Recognition of a Rieske domain protein by an antibody Fv

The target is a Rieske domain-containing protein from Flavobacteriaceae. Its site is made of loops, which present proline and other nonpolar side chains among exposed backbone groups and scattered charges.

Target sequence: MKKLVFLFAALLVLSCSGDDDQNNPFLPNIAVNFQINLDLPQYNNLRFPGGIFVDRTDGRGIRGVIIYNQNDQQFFAYELSDPNISPSDCSALKVEGTRASSNCGNENLYEIASFGQQIRGEGGNPLLAYRVTKNGNTLNVSN

Starting antibody: VH: QVQLQESGPGLVKPSETLSLTCTVSGFSISDKVLHWVRQAPGKGLEWLGVIFGNGDKIYNTPFTSRLTISVDTSKNQFSLKLSSVTAADTAVYYCARLVSEDGGHWGQGTLVTVSS VL: EIVLTQSPDFQSVTPKEKVTITCRASQSVGNSLHWYQQKPDQSPKLLIKHASTLVSGIPSRFSGSGSGTDFTLTINSLEAEDAATYYCQQGRYFQHTFGQGTKLEIK

Predicted complex (target, then binder):
């Protein structure tokens, strides 16, 4: 339980190493497992490095999933819920460019391009990451 | 204008299942975070659980074995079932949207008495 | 579980006086602390959200302050209609909790 505090990069890279549960007391644990076909027009933003798609489909994440194309070979996926408060109407983050911000009056701000690190506000937990693997033009997002 | 309205039987026998429905008007429940809260006579507020827009639920820990919250988006309703009730479950039951951009919204509450 | 402890449990108050009610959380809840008013036989009504944000339509005599573990609801010039029970509620942890309540009566 005590190792969470200092392993931000390890969580993003080594999320499967013996402790694949996130230890975030503010977010419920939910099962995430879905696929994205990059050939579909709705995902055009994801075809290019720096592209972001926000998926608010019911059943995908707690409040939704942010998907980020870093360099065509590495994709990242993050929970749309502010990781430093419990889910609520205001806690679904607003995505503008590579920044995700809270509407709960807590000024929480996250940098998607820097592994979801918190850059302003309270709590200190980065964006909750999901696993992404790419097979051909299919992304598999899971936890 | 937003309205939440609880409905269901006001009297439930011990060991049976308490069943309530919240009917919502003024907003669509499909993308909202909605709660059940109860209040025993003369007592404080007790949070029971929440349902999210994706259908996931979180229940207050003492109720995890007895409580079910569900949605019917086609009727804009969400519901509560509490199994194996005792007299300790006698309370006013509220459905609520606790905190939102335009404040909070609570139903009027419905008293459910557990008595033989 | 996050325990919210309000003080006092009960207060008999004189109109036009300033009233303060406190809420102490067993662990930090940041600013995710909300205040409700409940009059007899009525549903709770949200007064203050996110520790200090006054909800639209609530009289300006109500204010909230604090962060982390210590919070205060203030009624700056009490009116007779403010006789009610007041609850704090935290929303930072997904197991939401309410304080035990503070009942205000007119003297």
């Amino acid at each position: 339980m005590k190792k969470l505090v200092f392993l931000f990069a390890a969580l993003l890279v080594l999320s499967c190493s013996g402790d694949d549960d996130q230890n975030n007391p503010f977010l419920p644990n939910i099962a995430v497992n879905f696929q994205i076909n990059l050939d579909l027009p709705q995902y055009n933003n994801l075809r290019f490095p720096g592209g972001i798609f926000v998926d608010r489909t019911d059943g995908r994440g707690i409040r939704g999933v942010i998907i980020y194309n870093q360099n065509d070979q590495q994709f990242f996926a993050y929970e749309l819920s502010d990781p430093n408060i419990s889910p609520s109407d205001c806690s679904a983050l607003k995505v503008e460019g590579t920044r995700a911000s809270s509407n709960c009056g807590n000024e929480n701000l996250y940098e998607i391009a820097s592994f979801g690190q918190q850059i302003r506000g309270e709590g200190g937990n980065p964006l909750l990451a999901y696993r992404v693997t790419k097979n051909g033009n299919t992304l598999n997002v899971s936890n | 204008q937003v309205q939440l309205q609880e409905s269901g039987p006001g009297l439930v026998k011990p060991s049976e299942t308490l069943s309530l429905t919240c009917t919502v008007s003024g907003f669509s429940i499909s993308d909202k975070v909605l709660h059940w809260v109860r209040q025993a006579p003369g007592k404080g507020l007790e949070w029971l659980g929440v349902i999210f827009g994706n259908g996931d639920k979180i229940y207050n820990t003492p109720f995890t074995s007895r409580l079910t919250i569900s949605v019917d988006t086609s009727k804009n309703q969400f519901s509560l079932k509490l199994s194996s009730v005792t007299a300790a479950d006698t309370a006013v039951y509220y459905c609520a949207r606790l905190v939102s951009e335009d404040g909070g919204h609570w139903g009027q509450g419905t008293l459910v008495t557990v008595s033989s | 579980e996050i325990v919210l402890t309000q003080s006092p449990d009960f207060q008999s108050v004189t109109p036009k006086e300033k009233v303060t009610i406190t809420c102490r959380a067993s662990q930090s809840v940041g600013n995710s602390l909300h205040w409700y008013q409940q009059k007899p036989d009525q549903s709770p009504k949200l007064l203050i959200k996110h520790a200090s944000t006054l909800v639209s339509g609530i009289p300006s005599r109500f204010s909230g302050s604090g962060s982390g573990t210590d919070f205060t609801l203030t009624i700056n010039s009490l009116e007779a209609e403010d006789a009610a029970t007041y609850y704090c509620q935290q929303g930072r942890y997904f197991q939401h909790t309410f304080g035990q309540g503070t009942k205000l009566e007119i003297k």

All structures and effects on binding are computed estimates, untested by experiment. HC and LC mark the antibody's heavy and light chains, and residues without either label belong to the target. Numbering runs sequentially along each chain.

At the start, the third LC binding loop lies against Pro25, Phe26 and Leu27 and hydrogen bonds to Ser86. HC Phe52 rests on Pro28 and Pro87, while HC Arg97 forms a salt bridge with Asp89. Each trial edits the best design so far, the incumbent, and is compared with it.

The first trial, LC Phe94Lys, is strongly favored by the calculation and becomes the incumbent. The phenylalanine packs against Pro25, Phe26 and Leu27. Lysine still covers Pro25 and Phe26, but also hydrogen bonds to the backbone of Leu27 and pairs its own backbone with that of Pro25. Elsewhere, LC His96 gains a hydrogen bond to Ser86, and LC Asn31 to the Cys104 backbone. Lysine probably suits this loop because it combines a nonpolar stem with a tip that donates hydrogen bonds.

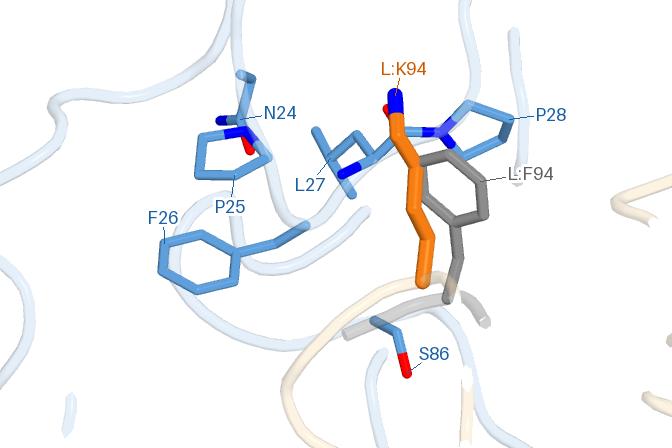
LC Phe94Lys is shown with the old side chain in gray, the new one in orange, and target residues including Pro25, Phe26 and Leu27 in blue. Here and below, any dashes link polar atoms that lie close in one sampled model; the description keeps to bonds found in a majority of the models.

Next door, LC Tyr93Arg is inferior by the score. Tyrosine lies against both Pro25 and Phe26, whereas arginine reaches only Phe26. Aromatic rings pack well against proline, and losing that pairing is a plausible cause.

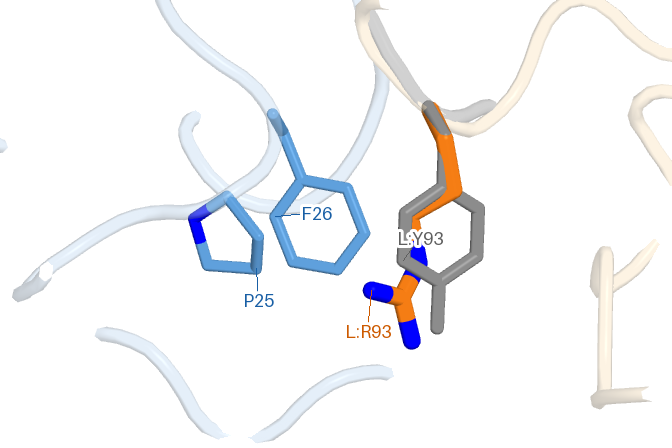
LC Tyr93Arg is shown beside Pro25 and Phe26.

With LC Tyr93Asp, the antibody is predicted to bind much more weakly. The variant cannot be placed reliably on the target, so its contacts are unknown. A short, charged side chain seems a poor substitute for the ring covering Pro25 and Phe26, and tyrosine stays.

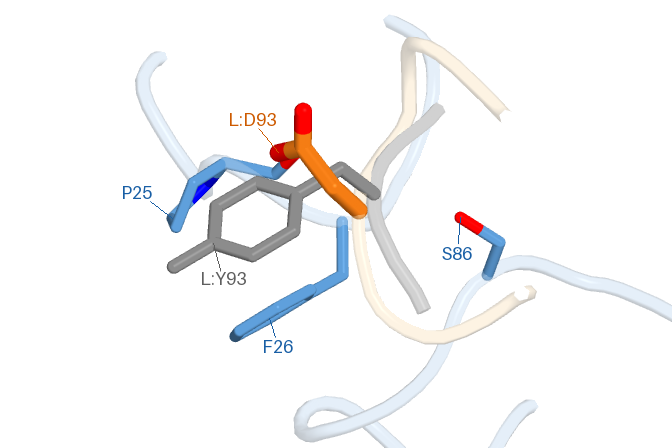
LC Tyr93Asp appears with Pro25, Phe26 and Ser86.

In the second HC loop, HC Phe52Leu is superior by the score and is carried forward. Leucine keeps the contact with Pro87 but gives up the one with Pro28. The smaller, branched side chain may fit more comfortably, although the contacts alone do not explain the gain.

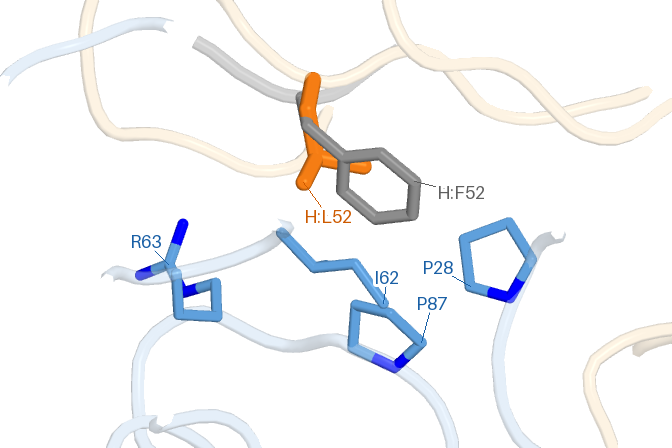
HC Phe52Leu is drawn among Pro28, Ile62, Arg63 and Pro87.

HC Val33Ala, in the first HC loop, is heavily disfavored by the calculation. The incumbent's valine sits against Pro87 and Ser88 while its backbone hydrogen bonds to Asp89. No dependable bound structure emerges for alanine, so the explanation is tentative: valine's branches may supply packing that a lone methyl group cannot.

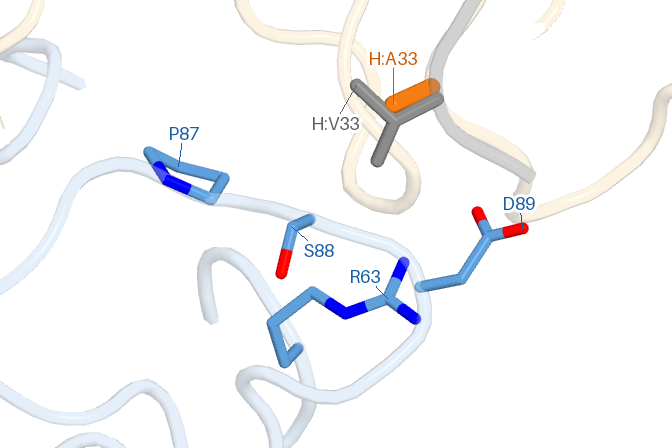
HC Val33Ala is laid onto the incumbent's pose, with Arg63, Pro87, Ser88 and Asp89.

LC Asn31Lys, in the first LC loop, leaves predicted binding essentially unchanged. Asparagine hydrogen bonds to the backbone of Cys104 and Gly105 and touches Asn106. Lysine instead leans on Gly105 and bonds through its own backbone to Glu122. LC His50 also gains contact with Gly105, while HC Val33 loses its bond to Asp89. These exchanges appear to cancel, and asparagine is retained.

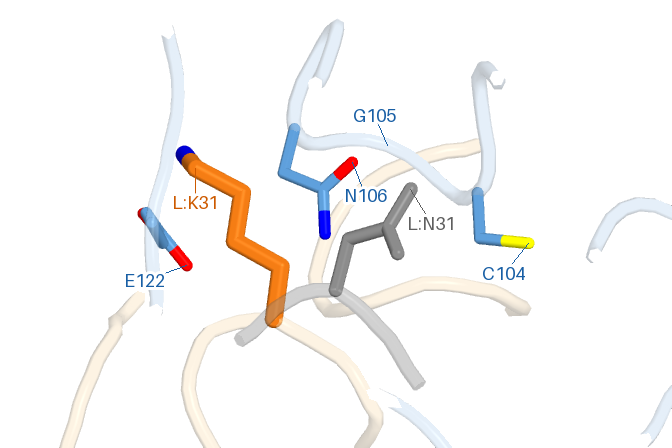
LC Asn31Lys is shown with Cys104, Gly105, Asn106 and Glu122.

In the third HC loop, HC Val99Lys is far inferior by the score and is set aside. Both side chains only graze Asp89, and lysine forms no salt bridge with it. The contacts with the target leave this large loss unexplained.

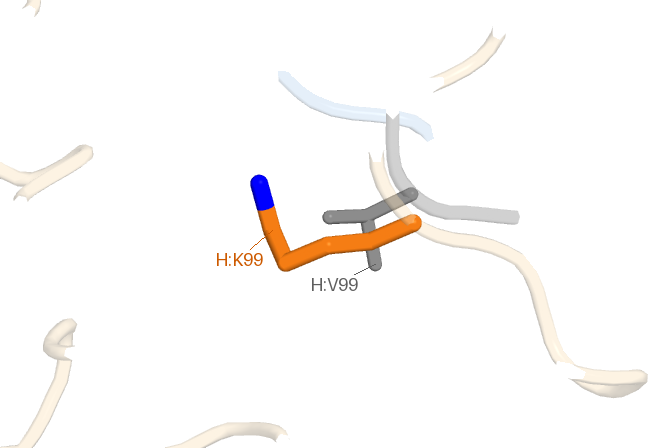
HC Val99Lys is shown with no target residue near enough to be drawn.

HC Ser30Lys comes out about level with the incumbent and is not kept. Serine, in the first HC loop, has no lasting contact with the target, whereas lysine forms a salt bridge with Asp58. The attraction may only just repay the cost of shedding water and restraining a flexible side chain.

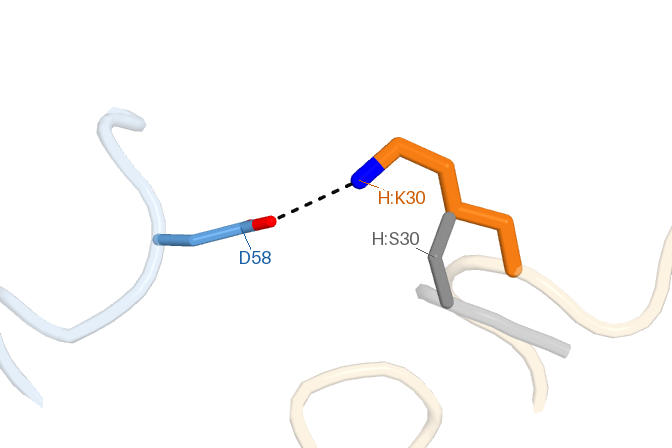
HC Ser30Lys appears beside Asp58.

Back in the third LC loop, LC Tyr93Glu is strongly disfavored by the calculation. The glutamate's backbone hydrogen bonds to Ser86, and new packing appears between LC Arg92 and Asn84 and between LC Lys94 and Leu27. However, tyrosine's contacts with Pro25 and Phe26 are gone. Taken with arginine and aspartate, this suggests that covering the nonpolar patch matters most here, and that acidic side chains do it particularly poorly.

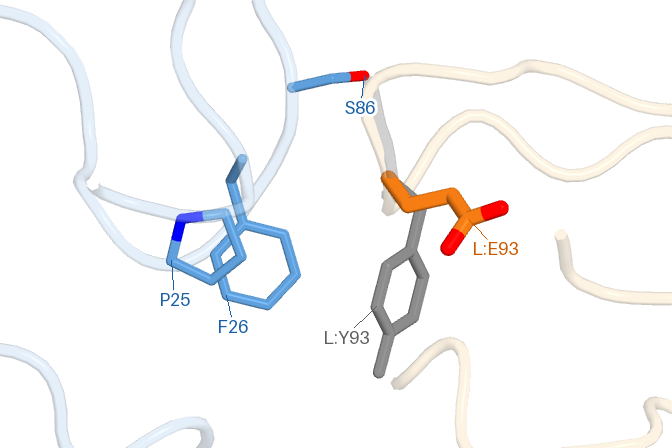
LC Tyr93Glu is drawn with Pro25, Phe26 and Ser86.

The LC Lys94Arg variant is predicted to bind more weakly, so lysine remains. Arginine preserves the charge, the packing against Pro25 and Phe26, and the backbone pairing with Pro25. It touches Leu27 without hydrogen bonding to it, however, and LC Gly91 loses its bond to Ser86. Phenylalanine also lacks the bond to Leu27, which points to that interaction as a likely source of lysine's advantage.

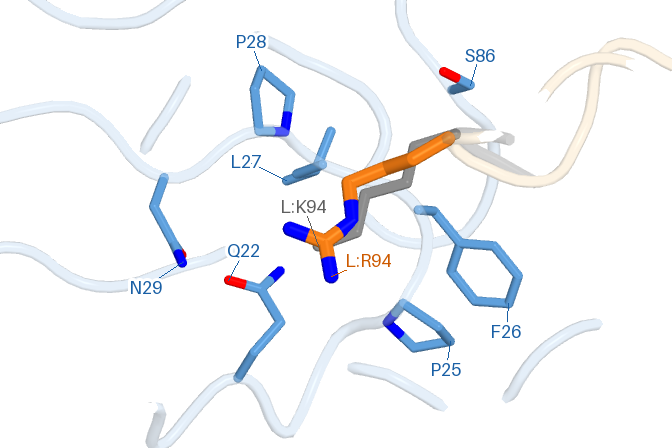
LC Lys94Arg is shown with target residues including Pro25, Phe26, Leu27 and Ser86.

LC Val55Ala, in the second LC loop, makes no appreciable difference to the score. Neither residue engages the target consistently, which probably explains why the same shortening is tolerated here and costly at HC Val33. The incumbent stands.

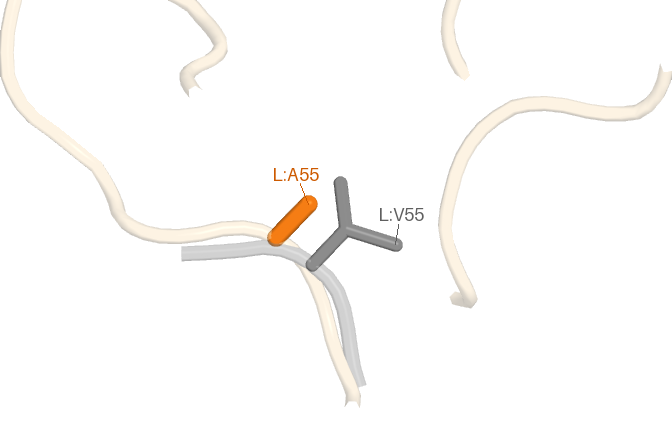
LC Val55Ala appears without target residues, none being close enough to draw.

With HC Asp56Val, in the second HC loop, the antibody is predicted to bind more tightly, and the edit is adopted. Aspartate lies against Ile30, whereas valine meets Ile62. HC Leu52 gains contact with Arg63 and LC His50 with Gly105, while LC Asn31 loses its bond to Gly105 and LC Arg92 leaves Ile85. The likely benefit is that a nonpolar side chain replaces a carboxylate beside isoleucines, which do little to stabilize a charge.

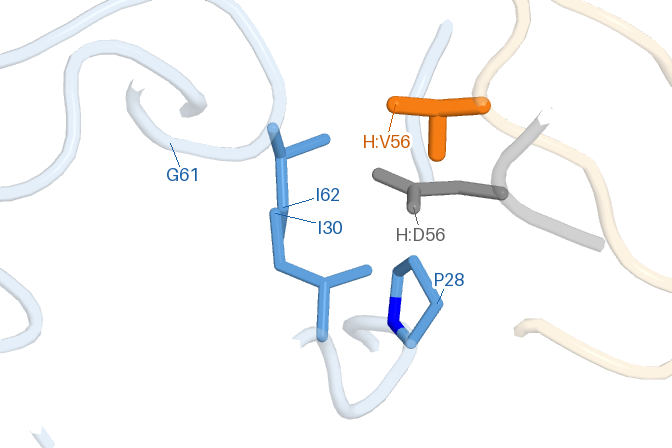
HC Asp56Val is drawn among Pro28, Ile30, Gly61 and Ile62.

LC Gly91Ser is neither favored nor disfavored by the calculation, and glycine stays. Both residues hydrogen bond to Ser86 through their backbone, so a small side chain seems to fit without contributing much. Added packing between LC Lys94 and Leu27 brings no evident benefit.

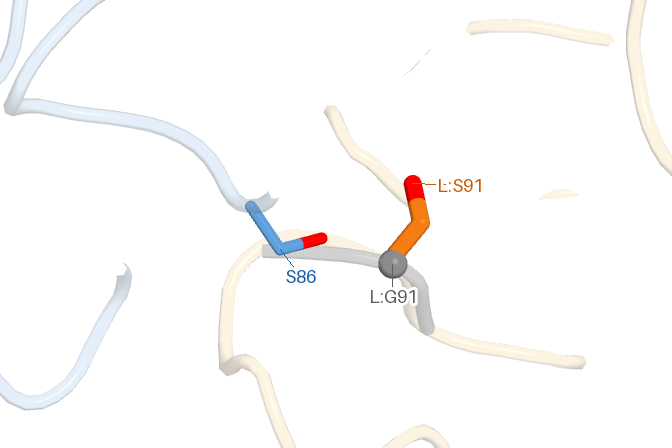
LC Gly91Ser is shown next to Ser86.

HC Leu52Lys is far inferior by the score. Leucine packs against Arg63 and Pro87, whereas lysine leaves Pro87 and brings its positive charge close to that of Arg63. HC Asn54 loses its bond to the Ile62 backbone, HC Val56 shifts from Ile62 to Ile30, and LC His50 parts from Gly105. Hydrogen bonds gained from LC Ser28 to Glu122 and from LC Asn31 to Gly105 do not compensate. Charge repulsion probably unsettles the second HC loop.

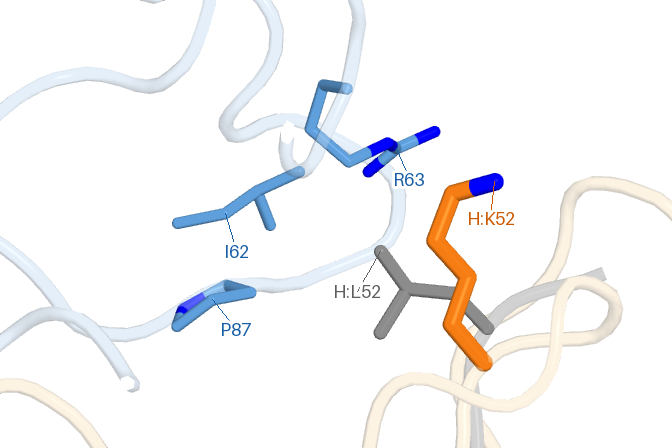
HC Leu52Lys appears with Ile62, Arg63 and Pro87.

The best design of the series combines LC Phe94Lys, HC Phe52Leu and HC Asp56Val. Its interface is modeled with confidence, and it is predicted to bind much more tightly than the starting antibody.

Final sequence: VH: QVQLQESGPGLVKPSETLSLTCTVSGFSISDKVLHWVRQAPGKGLEWLGVILGNGVKIYNTPFTSRLTISVDTSKNQFSLKLSSVTAADTAVYYCARLVSEDGGHWGQGTLVTVSS VL: EIVLTQSPDFQSVTPKEKVTITCRASQSVGNSLHWYQQKPDQSPKLLIKHASTLVSGIPSRFSGSGSGTDFTLTINSLEAEDAATYYCQQGRYKQHTFGQGTKLEIK

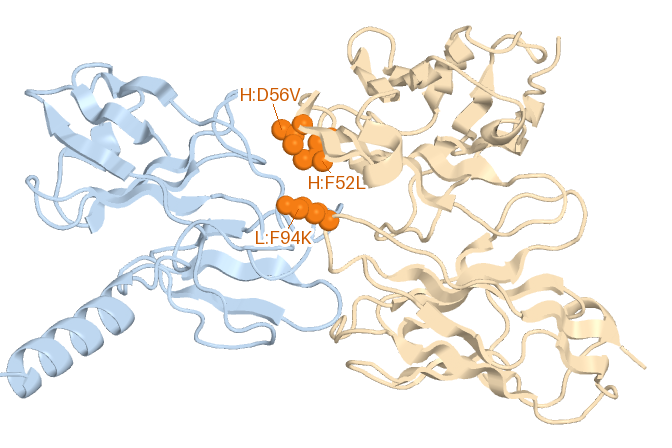
The whole final complex is shown with the target in pale blue, the antibody in pale orange, and the side chains that differ from the start as orange spheres.

Against this target, the predictions favor covering the nonpolar faces of the loops while hydrogen bonding to their exposed backbone. The stretch from Pro25 to Leu27 is best served by the aromatic ring of LC Tyr93 and the long stem and donor tip of LC Lys94. Medium-sized aliphatic side chains suit the HC side, with HC Val33 and HC Leu52 against Pro87, HC Val56 against Ile62, and HC Ile58, which is never varied, against Pro28. The model also retains the salt bridge from HC Arg97 to Asp89, the bond from HC Asn54 to the Ile62 backbone, and bonds to Ser86 from LC His96 and the backbone of LC Gly91 and LC Arg92, though no trial isolates their worth.

The predictions disfavor charged replacements for LC Tyr93, shortening HC Val33, and lysine at HC position 99 or at HC position 52, beside Arg63. They give no net reward for an added salt bridge to Asp58, and favor keeping the close packing around Pro25, Phe26 and Pro87.